# Antibody Fv variants against a helix-turn-helix transcriptional regulator

Target, a helix-turn-helix transcriptional regulator: MKKKEDLPDCPVATTLQILGSKWKLFIIKDLLVRPWRFNELKNDLDGISQKVLTQSLRSMEEDGIIVRREIESRPPKIVEYALSPLGETLRPLIDEMRKWGNYYKTQVTK

Starting Fv, with heavy (H:) and light (L:) chains each numbered sequentially: VH: EVQLVQSGAEVKKPGASVKVSCKASGYDFTSSYIHWVRQAPGQGLEWIGGIFVPGSSPKYRRKFQGRVTMTADTSTSTVYMELSSLRSEDTAVYYCTRFNFKQLSFYFDYWGQGTLVTVSS VL: DVQVTQSPSSLSASVGDRVTITCRSSQSLKFINGKNQLSWYLHKPGKAPQLLIYGASNLESGVPDRFSGSGSGTDFTLTISSLQPEDFATYYCLQSYSSPLTFGQGTKVEIK

Backbone model:
């Protein structure tokens, strides 16, 4: 876990330190829809390596943005990733990023 | 200091809707995460859902999905919970509460005084 | 969904008694950061619930130090070292690890 004194003074820089990977942002976008299993995320995130996905999920779990959940504890165990209560508050941010991305596309079309 | 003040008691018939307000003061409402908890007579506390005020982003318990709507009005620092298609088992005291965290420990630190909603034929 | 179960459902005690209430979770409530997502509340009829303990063991400001919380992972305990007349109430634990947030069933502490 990152300590308060290890975070940048600038709030935008703090956000970048926590979320500053396109893979983390794409993972959040998926998890805002529903919980996902590891292999589902791997397949949806075109071009991500297993190592990078594992590191990203671990980092997000350490920062308290996602949780691992056991939905079936009897073998074979079924494990999903879901947003934590903190991670759930990121929906407005992701929505605004989508809106701005669409705006940008309309400004640079051909 | 921090206060959450709720609207007054309501008496409703089955099939009606109720909208309970929760006015916040004494802190930065625009970064608020407000949840709703109820207690029916003789029952324990039951979480209904919550709303993150930025972007009016709600999350509801599955059994209430489709019957509950939570909204926020930043101009009045007020959160609303509307519960529709009321049944007698919805008779309860409804509380709003601030969902807070400190070093990633999550809890309800301040509570409204409660609003009794009675559903009777 | 994550469930929490309190024990006992009720107890009778005298002023000055040591009281212990347990809360058991269906899965670990411990974030990888070491923080247990469990809190304890006191609730009296006609009044709003009151936060006592957050993060399993942290005493909320203004709460008497006769209250303490312990435990980690799946098993948690609220202890009242010397019961006072104002402590007769119903106590609830809450898991905040994952939505939906869930309370224990409650433990009613009654005067003997």
């Amino acid at each position: 876990m990152k300590k308060k004194e290890d975070l940048p003074d600038c709030p935008v820089a703090t956000t970048l330190q926590i979320l500053g990977s396109k893979w983390k942002l794409f993972i959040i976008k998926d998890l805002l829809v529903r919980p996902w299993r590891f292999n589902e995320l791997k397949n949806d995130l075109d071009g991500i390596s297993q190592k990078v996905l594992t590191q990203s999920l671990r980092s997000m779990e350490e920062d308290g943005i996602i949780v691992r959940r056991e939905i079936e504890s009897r073998p074979p165990k079924i494990v999903e990733y879901a947003l934590s209560p903190l991670g759930e508050t990121l929906r407005p941010l992701i929505d605004e990023m989508r809106k701005w991305g669409n705006y940008y596309k309309t400004q640079v079309t051909k | 200091e921090v206060q959450l003040v709720q609207s007054g008691a309501e008496v409703k018939k089955p099939g009606a809707s109720v909208k309970v307000s929760c006015k916040a003061s004494g802190y930065d409402f625009t970064s608020s995460y407000i949840h709703w908890v109820r207690q029916a007579p003789g029952q324990g506390l039951e979480w209904i859902g919550g709303i993150f005020v930025p972007g009016s982003s709600p999350k509801y318990r599955r059994k209430f999905q489709g019957r509950v709507t939570m909204t926020a009005d930043t101009s009045t620092s007020t959160v609303y919970m509307e519960l529709s298609s009321l049944r007698s088992e919805d008779t309860a005291v409804y509380y709003c509460t601030r969902f807070n965290f400190k070093q990633l420990s999550f809890y309800f630190d301040y509570w409204g005084q409660g609003t009794l909603v009675t559903v009777s034929s | 969904d994550v469930q929490v179960t309190q024990s006992p459902s009720s107890l009778s005690a005298s002023v000055g008694d040591r009281v212990t209430i347990t809360c058991r979770s269906s899965q670990s409530l411990k974030f990888i950061n070491g923080k247990n997502q469990l809190s304890w509340y006191l609730h009296k009829p006609g009044k709003a619930p009151q936060l006592l303990i957050y993060g399993a063991s942290n005493l909320e400001s203004g709460v008497p130090d006769r209250f303490s919380g312990s435990g980690s992972g799946t098993d948690f305990t609220l202890t009242i070292s010397s019961l006072q007349p104002e402590d007769f109430a119903t106590y609830y634990c809450l898991q905040s690890y994952s939505s939906p947030l869930t309370f224990g069933q409650g433990t009613k502490v009654e005067i003997k």

All structures and outcomes below were predicted by computation, and none was measured in an experiment.

## The contacts around target Glu88 and Thr89

In round 1, H:F52L and L:S99R, applied together to the starting design, yielded a far looser predicted binder. H:Phe52 in CDR-H2 had rested against target Thr89, and L:Ser99 in CDR-L3 had formed a hydrogen bond with target Glu88. The variant could not be placed reliably on the target, and this round alone could not divide the blame. The starting sequence remained the working design.

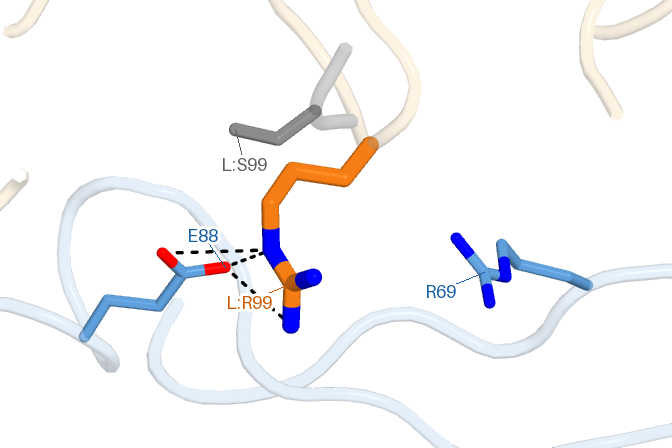
L:S99R is shown with target Arg69 and Glu88, with the old side chain in gray, the new one in orange and target residues in blue. Dashes in these pictures mark polar contacts in a single prediction; the text counts only contacts that most of the models share.

Round 2 flagged H:K59D for a large predicted loss of affinity. H:Lys59 in CDR-H2 had lain against target Glu88 and formed a salt bridge with it. No dependable binding mode emerged with aspartate, probably because an attractive charge pair had become two neighboring negative charges. Lysine was retained.

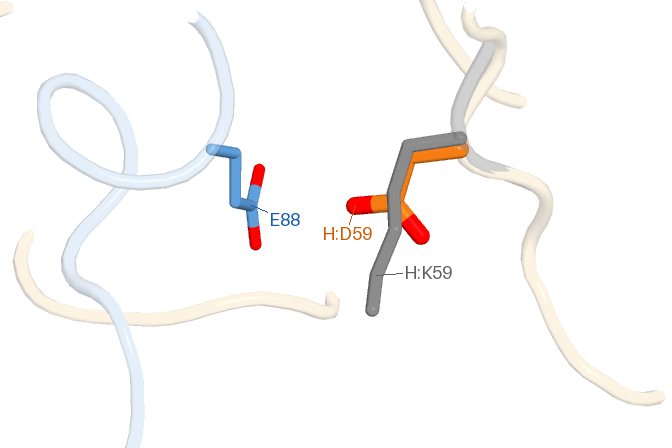
H:K59D is shown beside target Glu88, with the variant laid onto the earlier design's pose.

In round 3, the modelled interface for H:F52L alone was far worse than that of the working design. The contact between H:Phe52 and target Thr89 gave way to an uncertain pose, which suggested that leucine, although hydrophobic, could not replace the broad aromatic face. This mutation, sufficient by itself for a loss like that of round 1, was discarded.

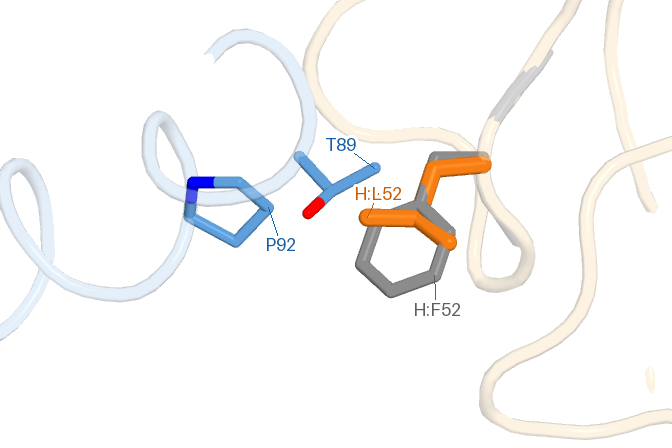
H:F52L is shown near target Thr89 and Pro92, with the variant superimposed on the earlier design's pose.

## CDR-L3 and the target strand

In round 4, L:Y97M yielded a tighter predicted binder and entered the working design. L:Tyr97 had contacted target Val67 and formed a hydrogen bond with the backbone of target Arg68. Methionine kept only the Val67 contact, but in CDR-H3, H:Phe101 gained contacts with target Pro85 and Thr89, and H:Phe106 with target Ser84. The flexible side chain may have let the heavy chain settle closer.

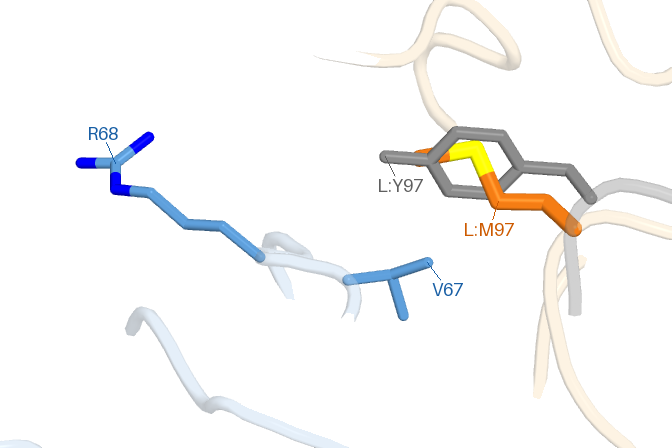
L:Y97M is shown with target Val67 and Arg68.

Round 5 flagged L:S98V for a steep drop in expected affinity. L:Ser98 had made a hydrogen bond to target Arg69, whereas the valine variant had no reliable pose. Losing the hydroxyl may have mattered in this background, but the cause remained uncertain. Serine stayed.

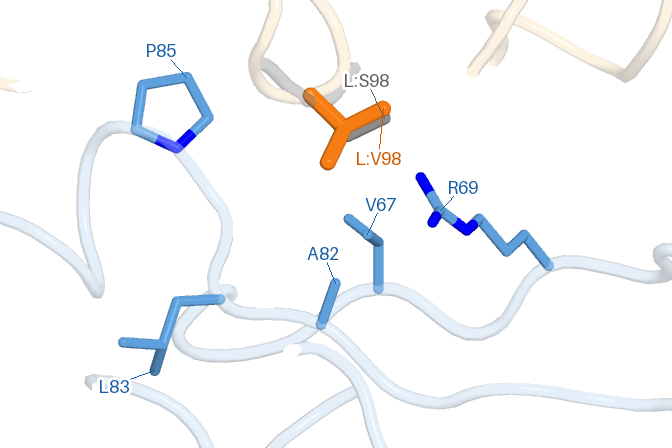
L:S98V is shown among target Val67, Arg69, Ala82, Leu83 and Pro85.

In round 6, the predicted interface for L:M97V fell far below that of the working design. L:Met97 had leaned on target Val67, and its replacement left the complex poorly defined. A short, branched side chain plausibly lacked the reach shared by methionine and tyrosine. The mutation was dropped.

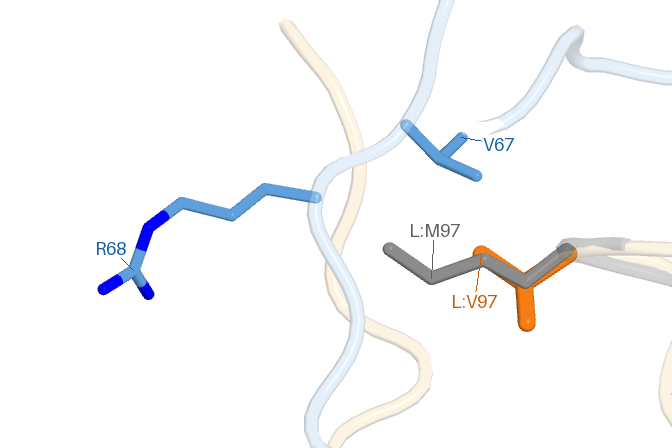
L:M97V is shown with target Val67 and Arg68.

## CDR-H1 and CDR-H3

In round 7, H:Y33W with H:L104K yielded a looser predicted binder, and neither was kept. H:Tyr33 in CDR-H1 had touched target Thr89 and formed a hydrogen bond with target Glu88; tryptophan met Thr89 and Pro85 but lacked that bond. In CDR-H3, H:Leu104 had contacted target Met1 and Gly64, while lysine reached only Met1. H:Phe101 also lost its contacts with target Pro85, Leu86 and Thr89. Either the bulkier ring or the new charge could have disturbed the fit.

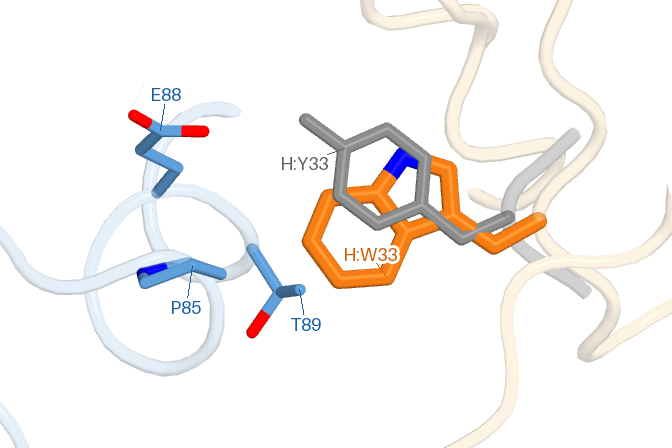
H:Y33W is shown with target Pro85, Glu88 and Thr89.

## The loops facing target Val67, Arg69 and Glu88

Round 8 flagged L:F31M for a predicted affinity gain, and it was carried forward. In CDR-L1, methionine covered target Gly64 and Val67 as phenylalanine had. Nearby, L:Asn33 gained a contact with target Glu62, while L:Ser99 lost its hydrogen bond to target Glu88. A slimmer, more adaptable hydrophobic side chain may have suited this patch better than a rigid ring.

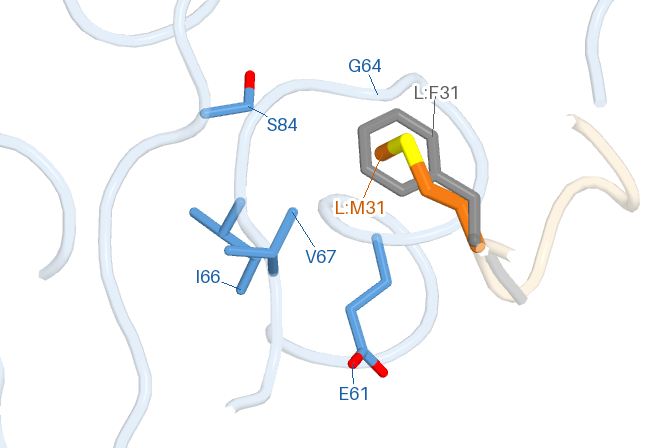
L:F31M is shown among target Glu61, Gly64, Ile66, Val67 and Ser84.

In round 9, the computed interface for L:S99V was about equal to that of the working design. Both residues used their backbone to form a hydrogen bond with target Arg69, which probably explained why exchanging the side chain mattered little. Serine was retained.

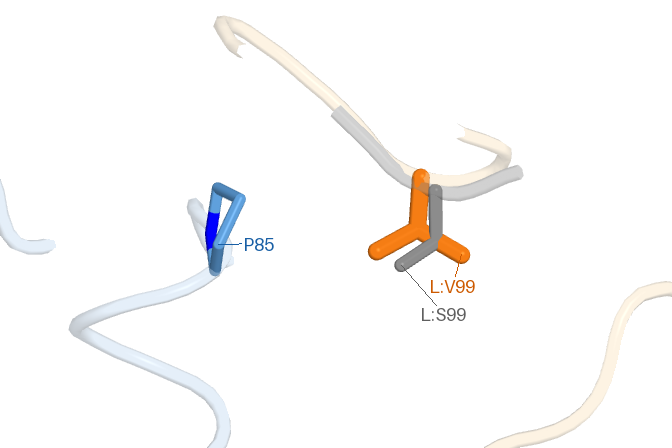
L:S99V is shown near target Pro85.

In round 10, L:M97F with L:S98I yielded a tighter predicted binder, and both joined the working design. L:Phe97 preserved the contact with target Val67. L:Ser98 had by then only grazed target Val67, Arg69 and Pro85, whereas isoleucine sat against Val67 and Arg69. L:Gln27 gained a hydrogen bond to target Arg69 and L:Ser99 regained its bond to target Glu88, although H:Phe52 lost a contact with target Pro92. Isoleucine may have filled space that the shorter valine of round 5 could not, but the backgrounds differed and neither mutation was tried alone.

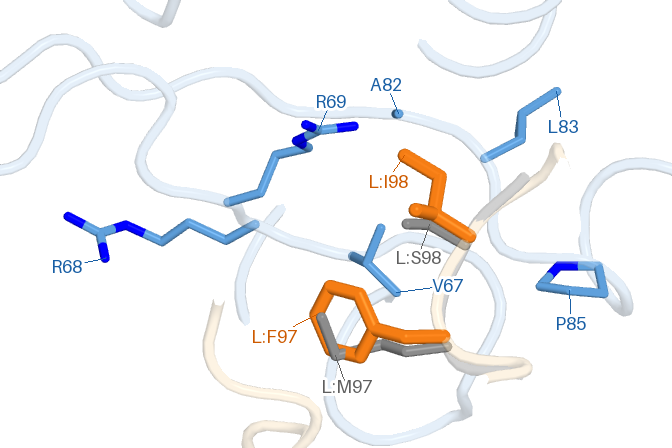
L:M97F and L:S98I are shown with target Val67, Arg68, Arg69, Ala82, Leu83 and Pro85.

In round 11, the modelled interface for H:K59R with L:F97Y was better than that of the working design, and both were adopted. H:Arg59 maintained lysine's packing and salt bridge with target Glu88. L:Tyr97 kept the contact with target Val67 and restored the hydrogen bond to the Arg68 backbone. L:Gln27 exchanged its bond to target Arg69 for one to that same backbone and came against target Glu70. The tyrosine hydroxyl, arginine's broader charged group or both could have contributed.

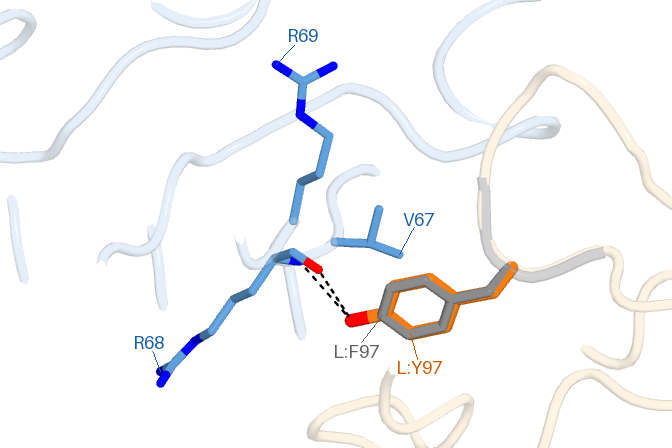
L:F97Y is shown with target Val67, Arg68 and Arg69.

## The target helices and amino terminus

Round 12 flagged H:F101V as making little difference to predicted affinity, and the working design was unchanged. H:Phe101 in CDR-H3 had spanned target Pro85, Leu86 and Thr89, while valine only brushed Leu86. The contacts did not explain why so much packing could be spared.

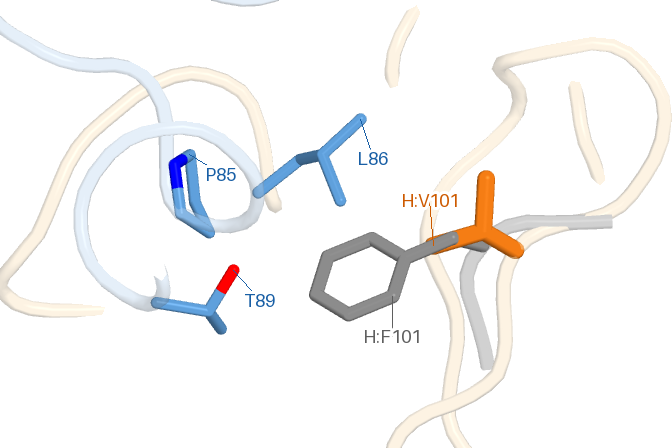
H:F101V is shown with target Pro85, Leu86 and Thr89.

In round 13, L:N33H yielded a looser predicted binder and was set aside. L:Asn33 in CDR-L1 had fitted against target Glu62, but histidine made only glancing contact with target Met1, Glu61, Glu62 and Gly64. Its larger ring perhaps could not sit where the compact amide had.

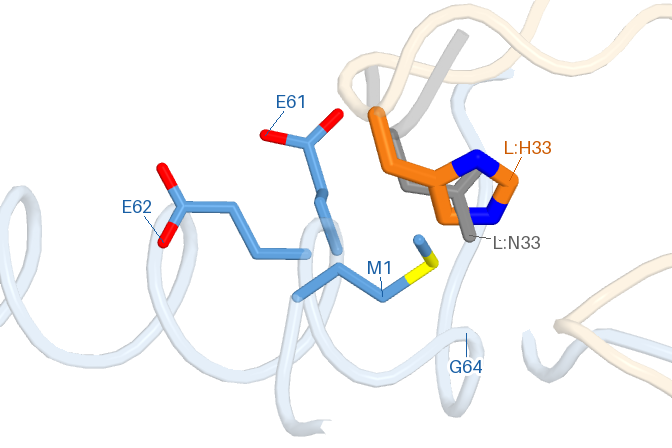
L:N33H is shown with target Met1, Glu61, Glu62 and Gly64.

Round 14 flagged H:S57G with H:L104D for a large predicted affinity loss, and both were rejected. H:Ser57 in CDR-H2 had rested on target Pro92, whereas glycine scarcely reached target Arg91. H:Leu104 had contacted target Met1 and Asp63, and aspartate kept only Met1. H:Phe106 gained a contact with target Met1, but H:Phe101 parted from target Pro85 and Thr89, and L:Gln27 lost its packing against target Glu70. Repulsion from Asp63 and extra loop flexibility from glycine were both plausible causes, and could not be separated.

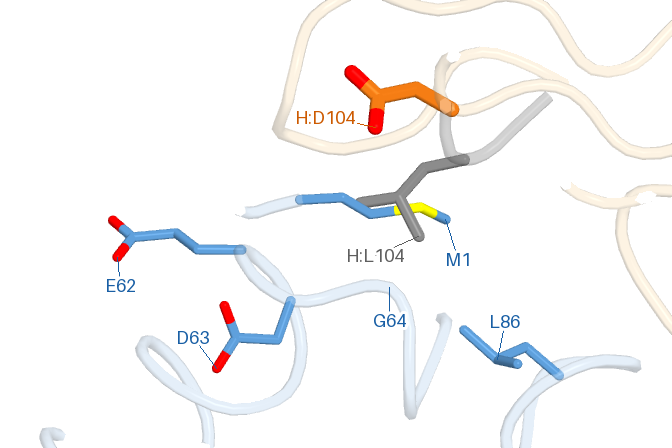
H:L104D is shown among target Met1, Glu62, Asp63, Gly64 and Leu86.

## The whole interface

The working design from round 11 ranked best overall, with predicted binding far better than that of the start. It carried H:K59R, L:F31M and L:S98I, with L:Tyr97 back in place.

Final sequence: VH: EVQLVQSGAEVKKPGASVKVSCKASGYDFTSSYIHWVRQAPGQGLEWIGGIFVPGSSPRYRRKFQGRVTMTADTSTSTVYMELSSLRSEDTAVYYCTRFNFKQLSFYFDYWGQGTLVTVSS VL: DVQVTQSPSSLSASVGDRVTITCRSSQSLKMINGKNQLSWYLHKPGKAPQLLIYGASNLESGVPDRFSGSGSGTDFTLTISSLQPEDFATYYCLQSYISPLTFGQGTKVEIK

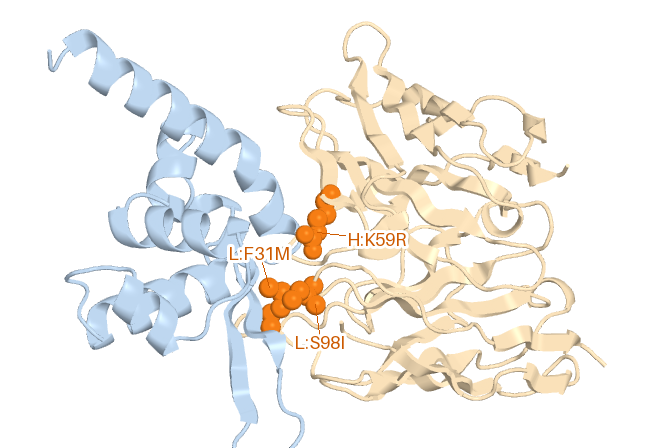
The final complex is shown with the target in pale blue, the binder in pale orange and side chains that differ from the start as orange spheres.

The predictions favored a binder that engaged both the target helix from Pro85 to Pro92 and the strand around Val67. On the helix, they preferred a positive side chain at H:59 opposite target Glu88 and phenylalanine at H:52 against target Thr89, with H:Tyr33 alongside. On the strand, they favored flexible methionine at L:31 and a long or aromatic residue at L:97, with L:Tyr97 and L:Ile98 in the best combination. Compact L:Asn33 suited target Glu62, while L:99 and H:101 each tolerated valine.

The predictions disfavored aspartate at H:59, leucine at H:52, histidine at L:33 and valine at L:97 or L:98. Charged replacements for H:Leu104 also warranted caution, although they were assessed only together with tryptophan at H:33 or glycine at H:57.